Side-chain changes in a minibinder against 6-carboxy-5,6,7,8-tetrahydropterin synthase

Target, 6-carboxy-5,6,7,8-tetrahydropterin synthase from Bacteroidota: MKATISKKGYFSAAHKLYNPQWDYHKNIEMFGKCAYLNYHGHNYEYIVSLTGKINPETGFVFSLQKLKNLLHEEIEELFDHKNINLDIKDFSIINPTAENIVIFLWNRIKKKISSNLHLKIILYETKNNFVEYDGS

Starting binder: MDVEAELDLETAELVLRSDGEEFRFRFERDPDGRDLETAREFLRANRDVFDGLEAVLDEDDIPVID

Modelled complex:
Amino acid sequence: MKATISKKGYFSAAHKLYNPQWDYHKNIEMFGKCAYLNYHGHNYEYIVSLTGKINPETGFVFSLQKLKNLLHEEIEELFDHKNINLDIKDFSIINPTAENIVIFLWNRIKKKISSNLHLKIILYETKNNFVEYDGS
Amino acid sequence: MDVEAELDLETAELVLRSDGEEFRFRFERDPDGRDLETAREFLRANRDVFDGLEAVLDEDDIPVID
């Protein structure tokens, strides 16, 4: 019997998008407001979903308490109240787009769960702007 | 308390909410109509995830939407 468990969570972080090889005007042309001189913030929402078989001895796909703790450690402690460009070394080189953030989170979490579980992450940068990644 | 559980029989989805936290459990429907017991077994297995979840289990009823 397969089932899906999901956890919703949030973090607030600042970022900007820019190419250091371009002047300000070219960056604004490509990235718009996301390349303004000052960093800007978003209230990100994530949904992490794990799909797999229910273990008949435990009743779990994955323990909710373990999922809660994992997402706190791997997402919220790392990103919440941070400047993504300045405080997170991986994003000193890679633009912290929603696409790059969701892939980064997926790779971190995938290493911490059984290979038999299907992992999907949806990341909302705003109510209307979101990305989804499931490793494919 | 602020722990809420709700089972939607049309989607076969149990939703748990507490203080802005939300978990969902979506499962395959039991052809024998035992979906409520499946939801209760899941809650029982995960009773430590929220303070107060034991009280939900002790009340015998999970609100059901059909």

All structures described here, and all gains, losses and neutral effects, were computational estimates rather than measurements.

Step 1. R29P+D51P was expected to weaken the complex relative to the starting binder, which served as the template, the best design so far. Neither loop residue had made steady contact with the target, yet the variant could not be placed reliably. Proline restricts the backbone and lacks an amide hydrogen, so one or both loops may have been distorted.

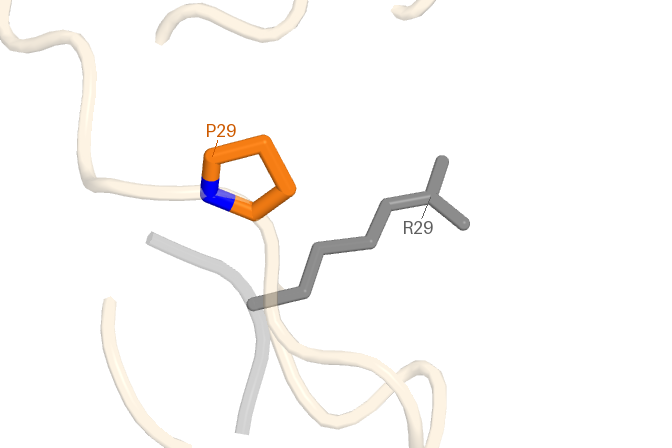
R29P, with no target residue near enough to draw; in all close-ups the old side chain is gray, the new one orange and target residues blue. Here and below, any dashes link polar atoms that lie close in one sampled model; only those that persist from model to model count as bonds in the text.

Step 2. Per the model, E21Y+R26T probably impaired recognition severely, leaving the binding mode uncertain. On the binder's third strand, E21 had formed salt bridges with target K7 and K68, while R26 had hydrogen-bonded to target T4, backbone to backbone. Tyrosine cannot supply the negative charge that suits those lysines, a plausible but unisolated cause. The template was kept.

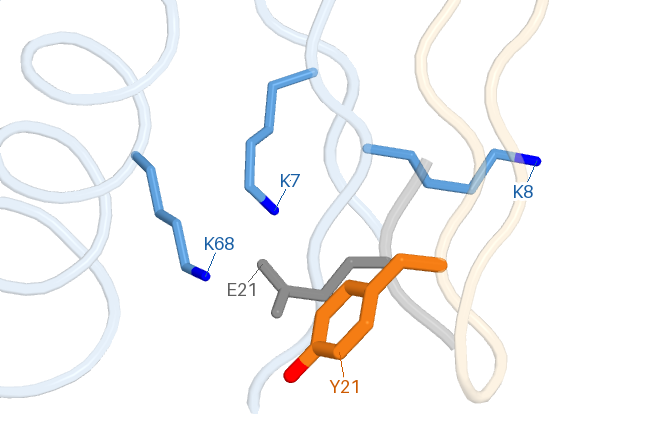
E21Y overlaid on the template's pose, with target K7, K8 and K68.

Step 3. E28T+A45R yielded a binder predicted to grip far less firmly than the template, with no dependable docking, and it was dropped. Loop residue E28 had only grazed target M1 and K2, whereas A45, in the binder's helix, had rested against target F60. A long, charged arginine may have suited that aromatic neighbor poorly.

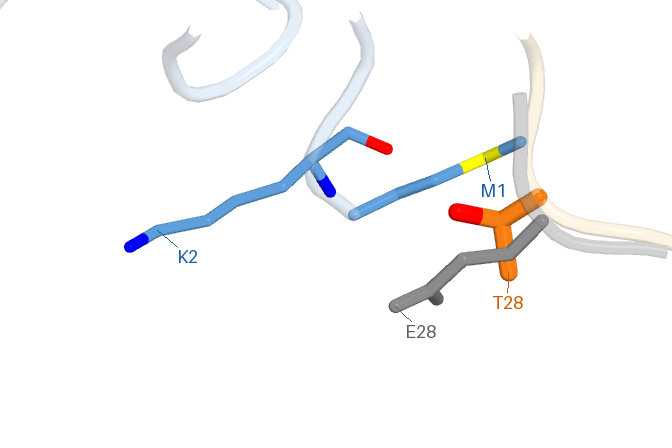
E28T overlaid on the template's pose, beside target M1 and K2.

Step 4. The model said that E22S+F23W greatly weakened the interface, and it settled on no clear arrangement. E22 had met target K8 through a backbone hydrogen bond, packing and a salt bridge. F23 had lain against target K7, L64 and K68. Serine gave up the charge, and tryptophan may have been too large for the space. Neither was retained.

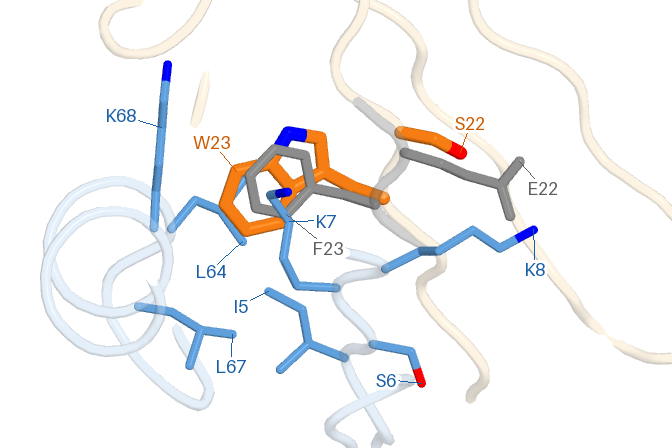
F23W and E22S, with target residues including K7, K8, L64 and K68.

Step 5. With E22L+F23W+R26Y+N46I, the predicted hold on the target loosened sharply, again without a trustworthy pose, and the template stood. Besides altering the third strand, this set removed helix residue N46, which had packed against target F60 and L64 and hydrogen-bonded to the L64 backbone. Isoleucine's side chain cannot make that bond. F23W recurred from step 4, making it a suspect too.

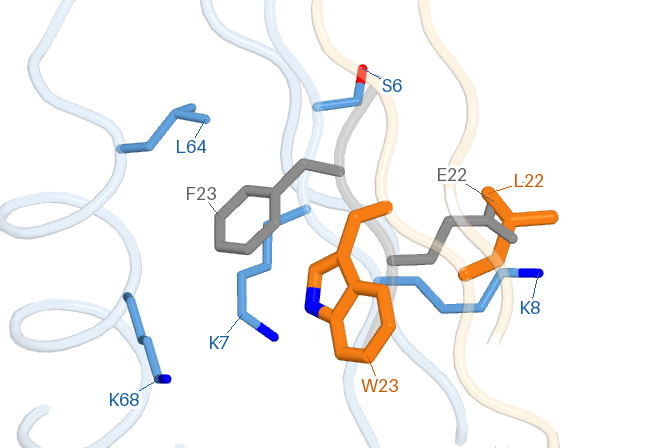
F23W and E22L overlaid on the template's pose, near target S6, K7, K8, L64 and K68.

Step 6. Introducing R24S+A45Y kept the predicted affinity about the same, so the template remained. S24 preserved the backbone hydrogen bond to target S6, which needs no particular side chain. Y45 lay against target T58 as well as F60, but binder F25 lost its packing on target I54, and binder N46 its packing on F60. Gains and losses may have cancelled.

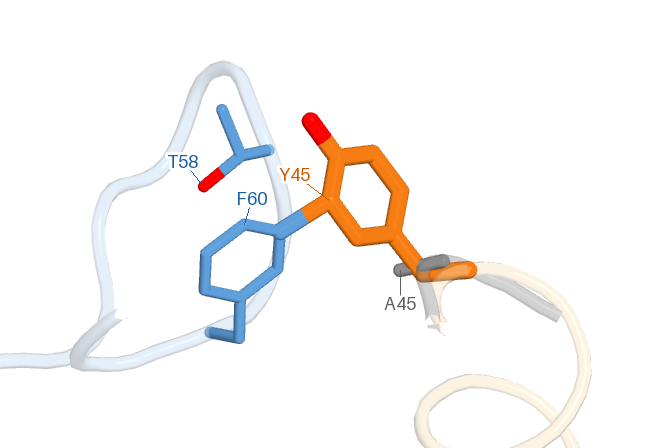
A45Y beside target T58 and F60.

Step 7. E22W+A45G was expected to strengthen the complex, and it became the template. W22 traded the salt bridge for packing across target S6, K7 and K8, keeping the backbone bond to K8; an indole ring can lie along the hydrocarbon stems of lysines. G45 only brushed target T58 and F60, while binder F42 now reached F60, perhaps because the helix had more room. Binder E21 lost its salt bridge to target K68, and binder F27 its packing on target M1. The credit could not be divided between the changes.

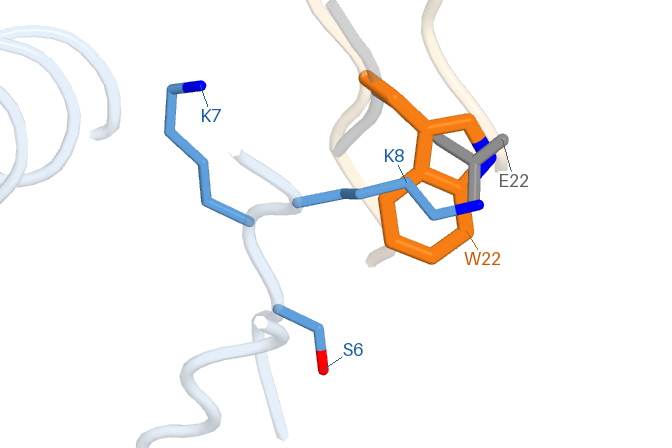
E22W with target S6, K7 and K8.

Step 8. Per the model, F23Y+F25Y probably impaired recognition greatly, and it was discarded. Y23 still met target K7 and L64 but no longer K68. Y25, on the same strand, kept target A3 and I5 but lost I54, and binder F42 came off target F60. Each change added only a hydroxyl, suggesting that at least one site had little room for a polar group.

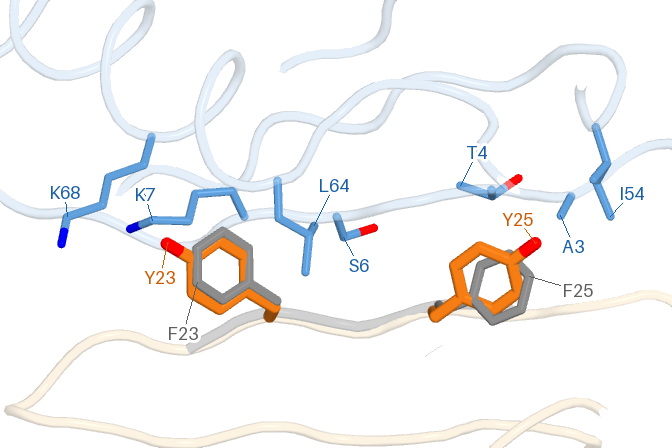
F25Y and F23Y, with target residues including A3, K7, I54, L64 and K68.

Step 9. G45N+N46L yielded a binder predicted to grip much less firmly, with no reliable placement, and the template stayed. Like isoleucine in step 5, leucine could not reproduce the hydrogen bond from N46 to the target L64 backbone. Bulk alone at position 45 was a weaker explanation, since tyrosine had been tolerated there.

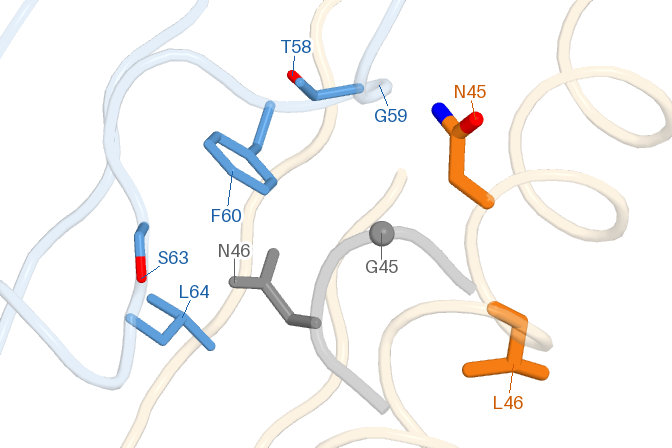
N46L and G45N overlaid on the template's pose, near target T58, G59, F60, S63 and L64.

Step 10. The model said that E10R+P63R strengthened the interface, and both changes were carried forward. Binder position 10, in a loop, and position 63, in the fourth strand, had no steady contact with the target before or after. The contacts did not explain this gain.

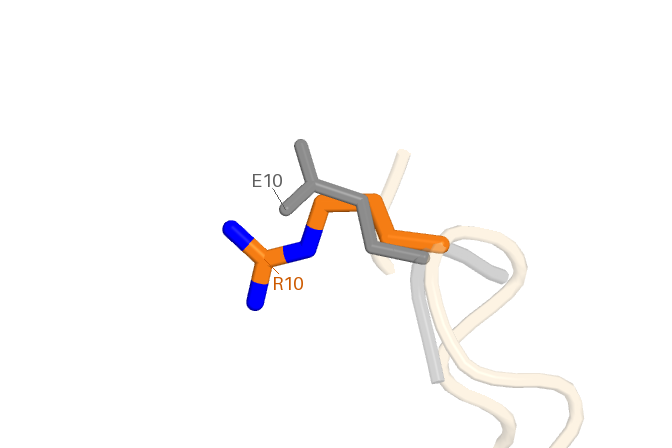
E10R, with no target residue close enough to draw.

Step 11. With F25L+N46S, the computed hold loosened greatly, and the template was unchanged. F25 had packed against target A3, I5 and I54, but L25 merely skimmed A3, T4 and I5. S46 scarcely reached target F60 and L64 and lacked the hydrogen bond of N46. Both smaller side chains seemed to fall short, and new packing of binder R24 on target S6 did not compensate.

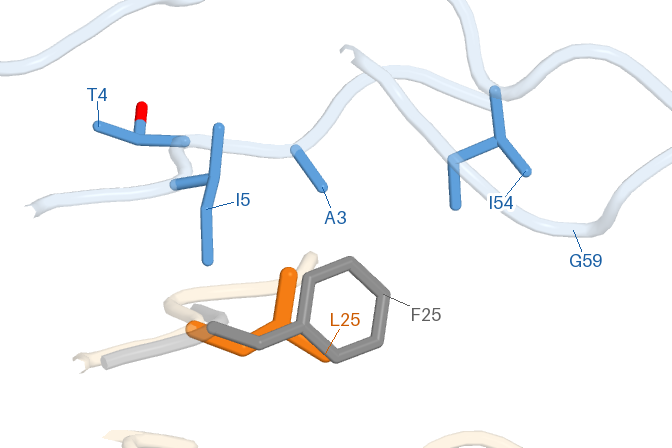
F25L with target A3, T4, I5, I54 and G59.

Step 12. Introducing R24W+F27Y lowered the predicted affinity steeply, and neither was kept. W24 retained the backbone bond to target S6 and packed on S6 and K8, but lacked an additional hydrogen bond that R24 made to S6 in this template. Y27, like F27, stayed at the fringe, while binder E28 gained packing on target K2. Binder W22 lost its packing on target S6 and K7, and E21 its salt bridge to K7. The neighboring tryptophans may have competed for one surface.

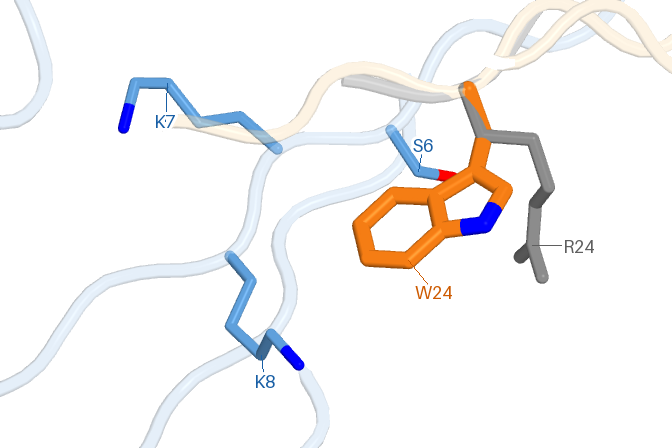
R24W against target S6, K7 and K8.

Step 13. F42Q+D48S, both in the helix, was expected to weaken the complex greatly and was set aside. F42 had packed against target I5, F60 and L64, whereas Q42 only grazed target G59, and binder F25 lost target I54. D48 had just brushed target Q65, and S48 made no steady contact. Replacing an aromatic ring with a polar amide in a hydrophobic patch was the likelier cause.

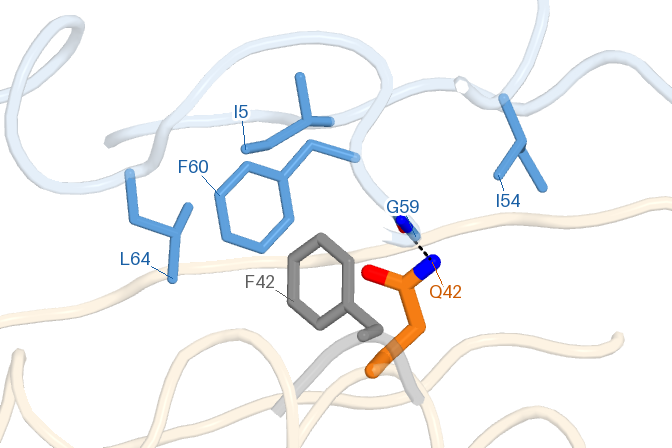
F42Q with target I5, I54, G59, F60 and L64.

Step 14. Per the model, S18L+R26V+E41R+F50Y probably enhanced recognition, and it became the template. Loop residue F50 had made no steady contact, but Y50 packed against L64, Q65 and K68 of the target's helix, a mixed surface suited to a ring with a polar tip. Binder D51 gained a backbone hydrogen bond to target Q65, and E21 gained packing on target K7. V26, a good strand former, kept the backbone bond to target T4. L18, in the second strand, lightly touched target L64, and R41, like E41, skimmed target T58 and G59. Binder F25 and V49 lost packing on target I5 and L64, respectively, and R24 lost its additional bond to target S6. Y50 was the most visible addition, but its effect was not isolated.

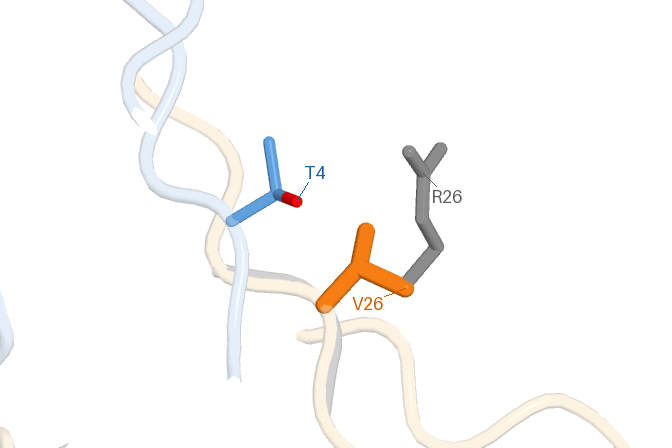
R26V opposite target T4.

Step 15. W22V+D61V yielded a binder predicted to grip about as firmly as the template, which was retained. V22 kept the backbone bond to target K8 but lost the tryptophan's packing on S6, K7 and K8. Binder loop position 61 made no steady contact in either form. The large ring therefore appeared dispensable here, a caution against crediting it for step 7.

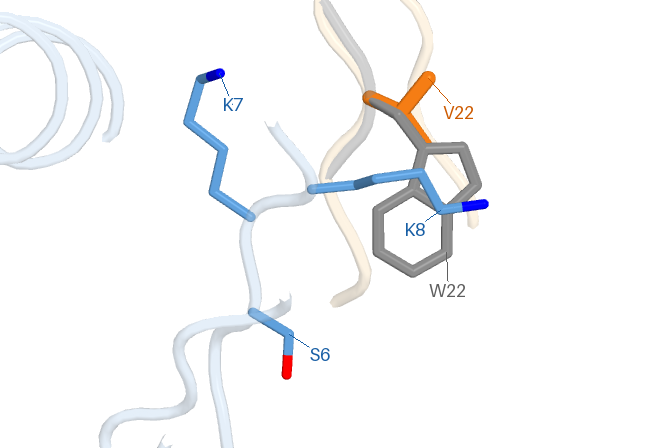
W22V beside target S6, K7 and K8.

Step 16. The model said that E21R+R24Y+F25Y+Y50E badly weakened the interface, and no convincing pose emerged. R21 put a positive charge where glutamate had paired with target K7, and E50 removed the ring that had lain on the target's helix. Y24 added bulk beside binder W22, and F25Y recurred from step 8. Any of these could have contributed, and none was kept.

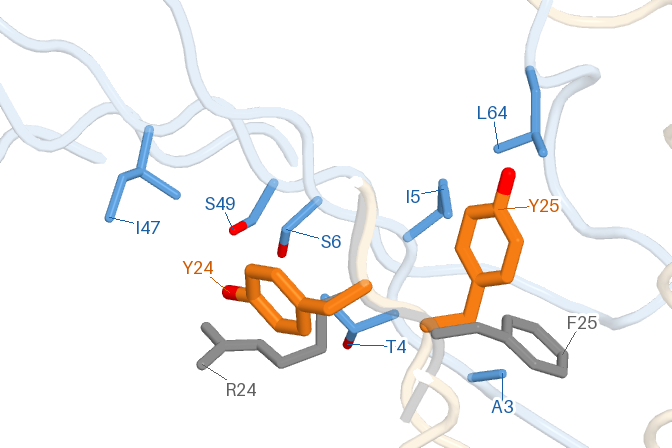
R24Y and F25Y overlaid on the template's pose, with target residues including A3, T4, I5 and S6.

Step 17. With F25L+Y50L, the modelled hold loosened markedly, so the template stood. L25 packed on target I5 instead of A3 and I54. L50 made no steady contact, and binder D51 lost its bond to target Q65, although binder V49 now packed on Q65. Hydrophobicity alone apparently could not replace the shape and reach of at least one of these rings.

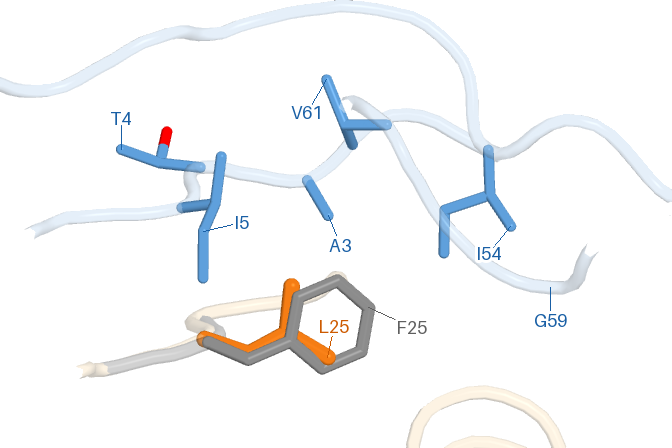
F25L with target residues including A3, I5 and I54.

Step 18. Introducing F23M+E28L+N46L+D51E lowered the predicted affinity greatly and left the docking unresolved, so it was not adopted. Flexible methionine replaced the ring that had packed on target K7 and L64, and leucine again removed the hydrogen bond from N46 to the target L64 backbone. These seemed likelier causes than the changes at peripheral E28 or at D51, whose bond to target Q65 was a backbone contact.

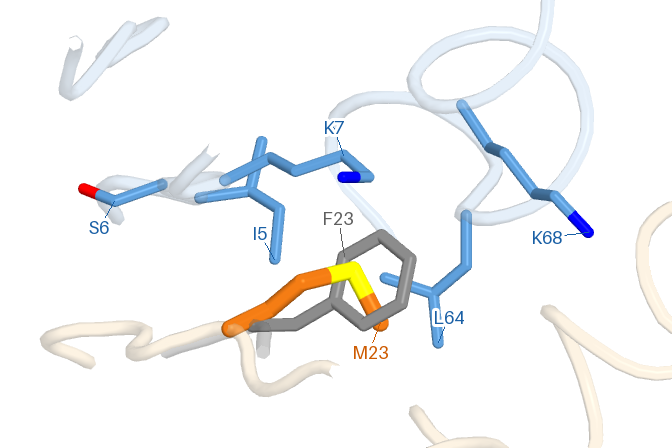
F23M overlaid on the template's pose, near target I5, S6, K7, L64 and K68.

The best design was the template from step 14, carrying E10R+S18L+E22W+R26V+E41R+A45G+F50Y+P63R. It was predicted to bind far better than the starting binder, with a confidently modelled interface.

Final binder: MDVEAELDLRTAELVLRLDGEWFRFVFERDPDGRDLETARRFLRGNRDVYDGLEAVLDEDDIRVID

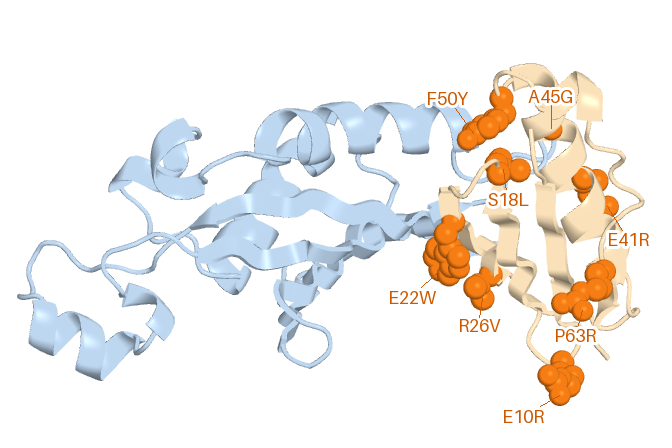
The final complex, with the target pale blue, the binder pale orange and side chains that differ from the start as orange spheres.

The predictions favored a binder strand paired with the target's first strand, through backbone bonds from binder positions 22, 24 and 26 to target K8, S6 and T4. These side chains had some latitude: tryptophan or valine at 22, arginine or serine at 24, and arginine or valine at 26.

The hydrophobic contacts looked more demanding. The model favored phenylalanine at binder position 23 against target K7 and L64, at 25 against A3 and I54, and at 42 against I5, F60 and L64. Around them it favored acidic E21 near target K7, N46 bonded to the target L64 backbone, and Y50 along the target's helix, with D51 bonded to target Q65. Glycine served at binder position 45, though it was not the only residue tolerated.

Since every step combined changes, the warnings remained inferences. The predictions argued against resizing the core phenylalanines or making them polar, replacing N46 or Y50, removing the negative charge at 21, placing a large aromatic at 24 beside W22, and putting prolines at both 29 and 51.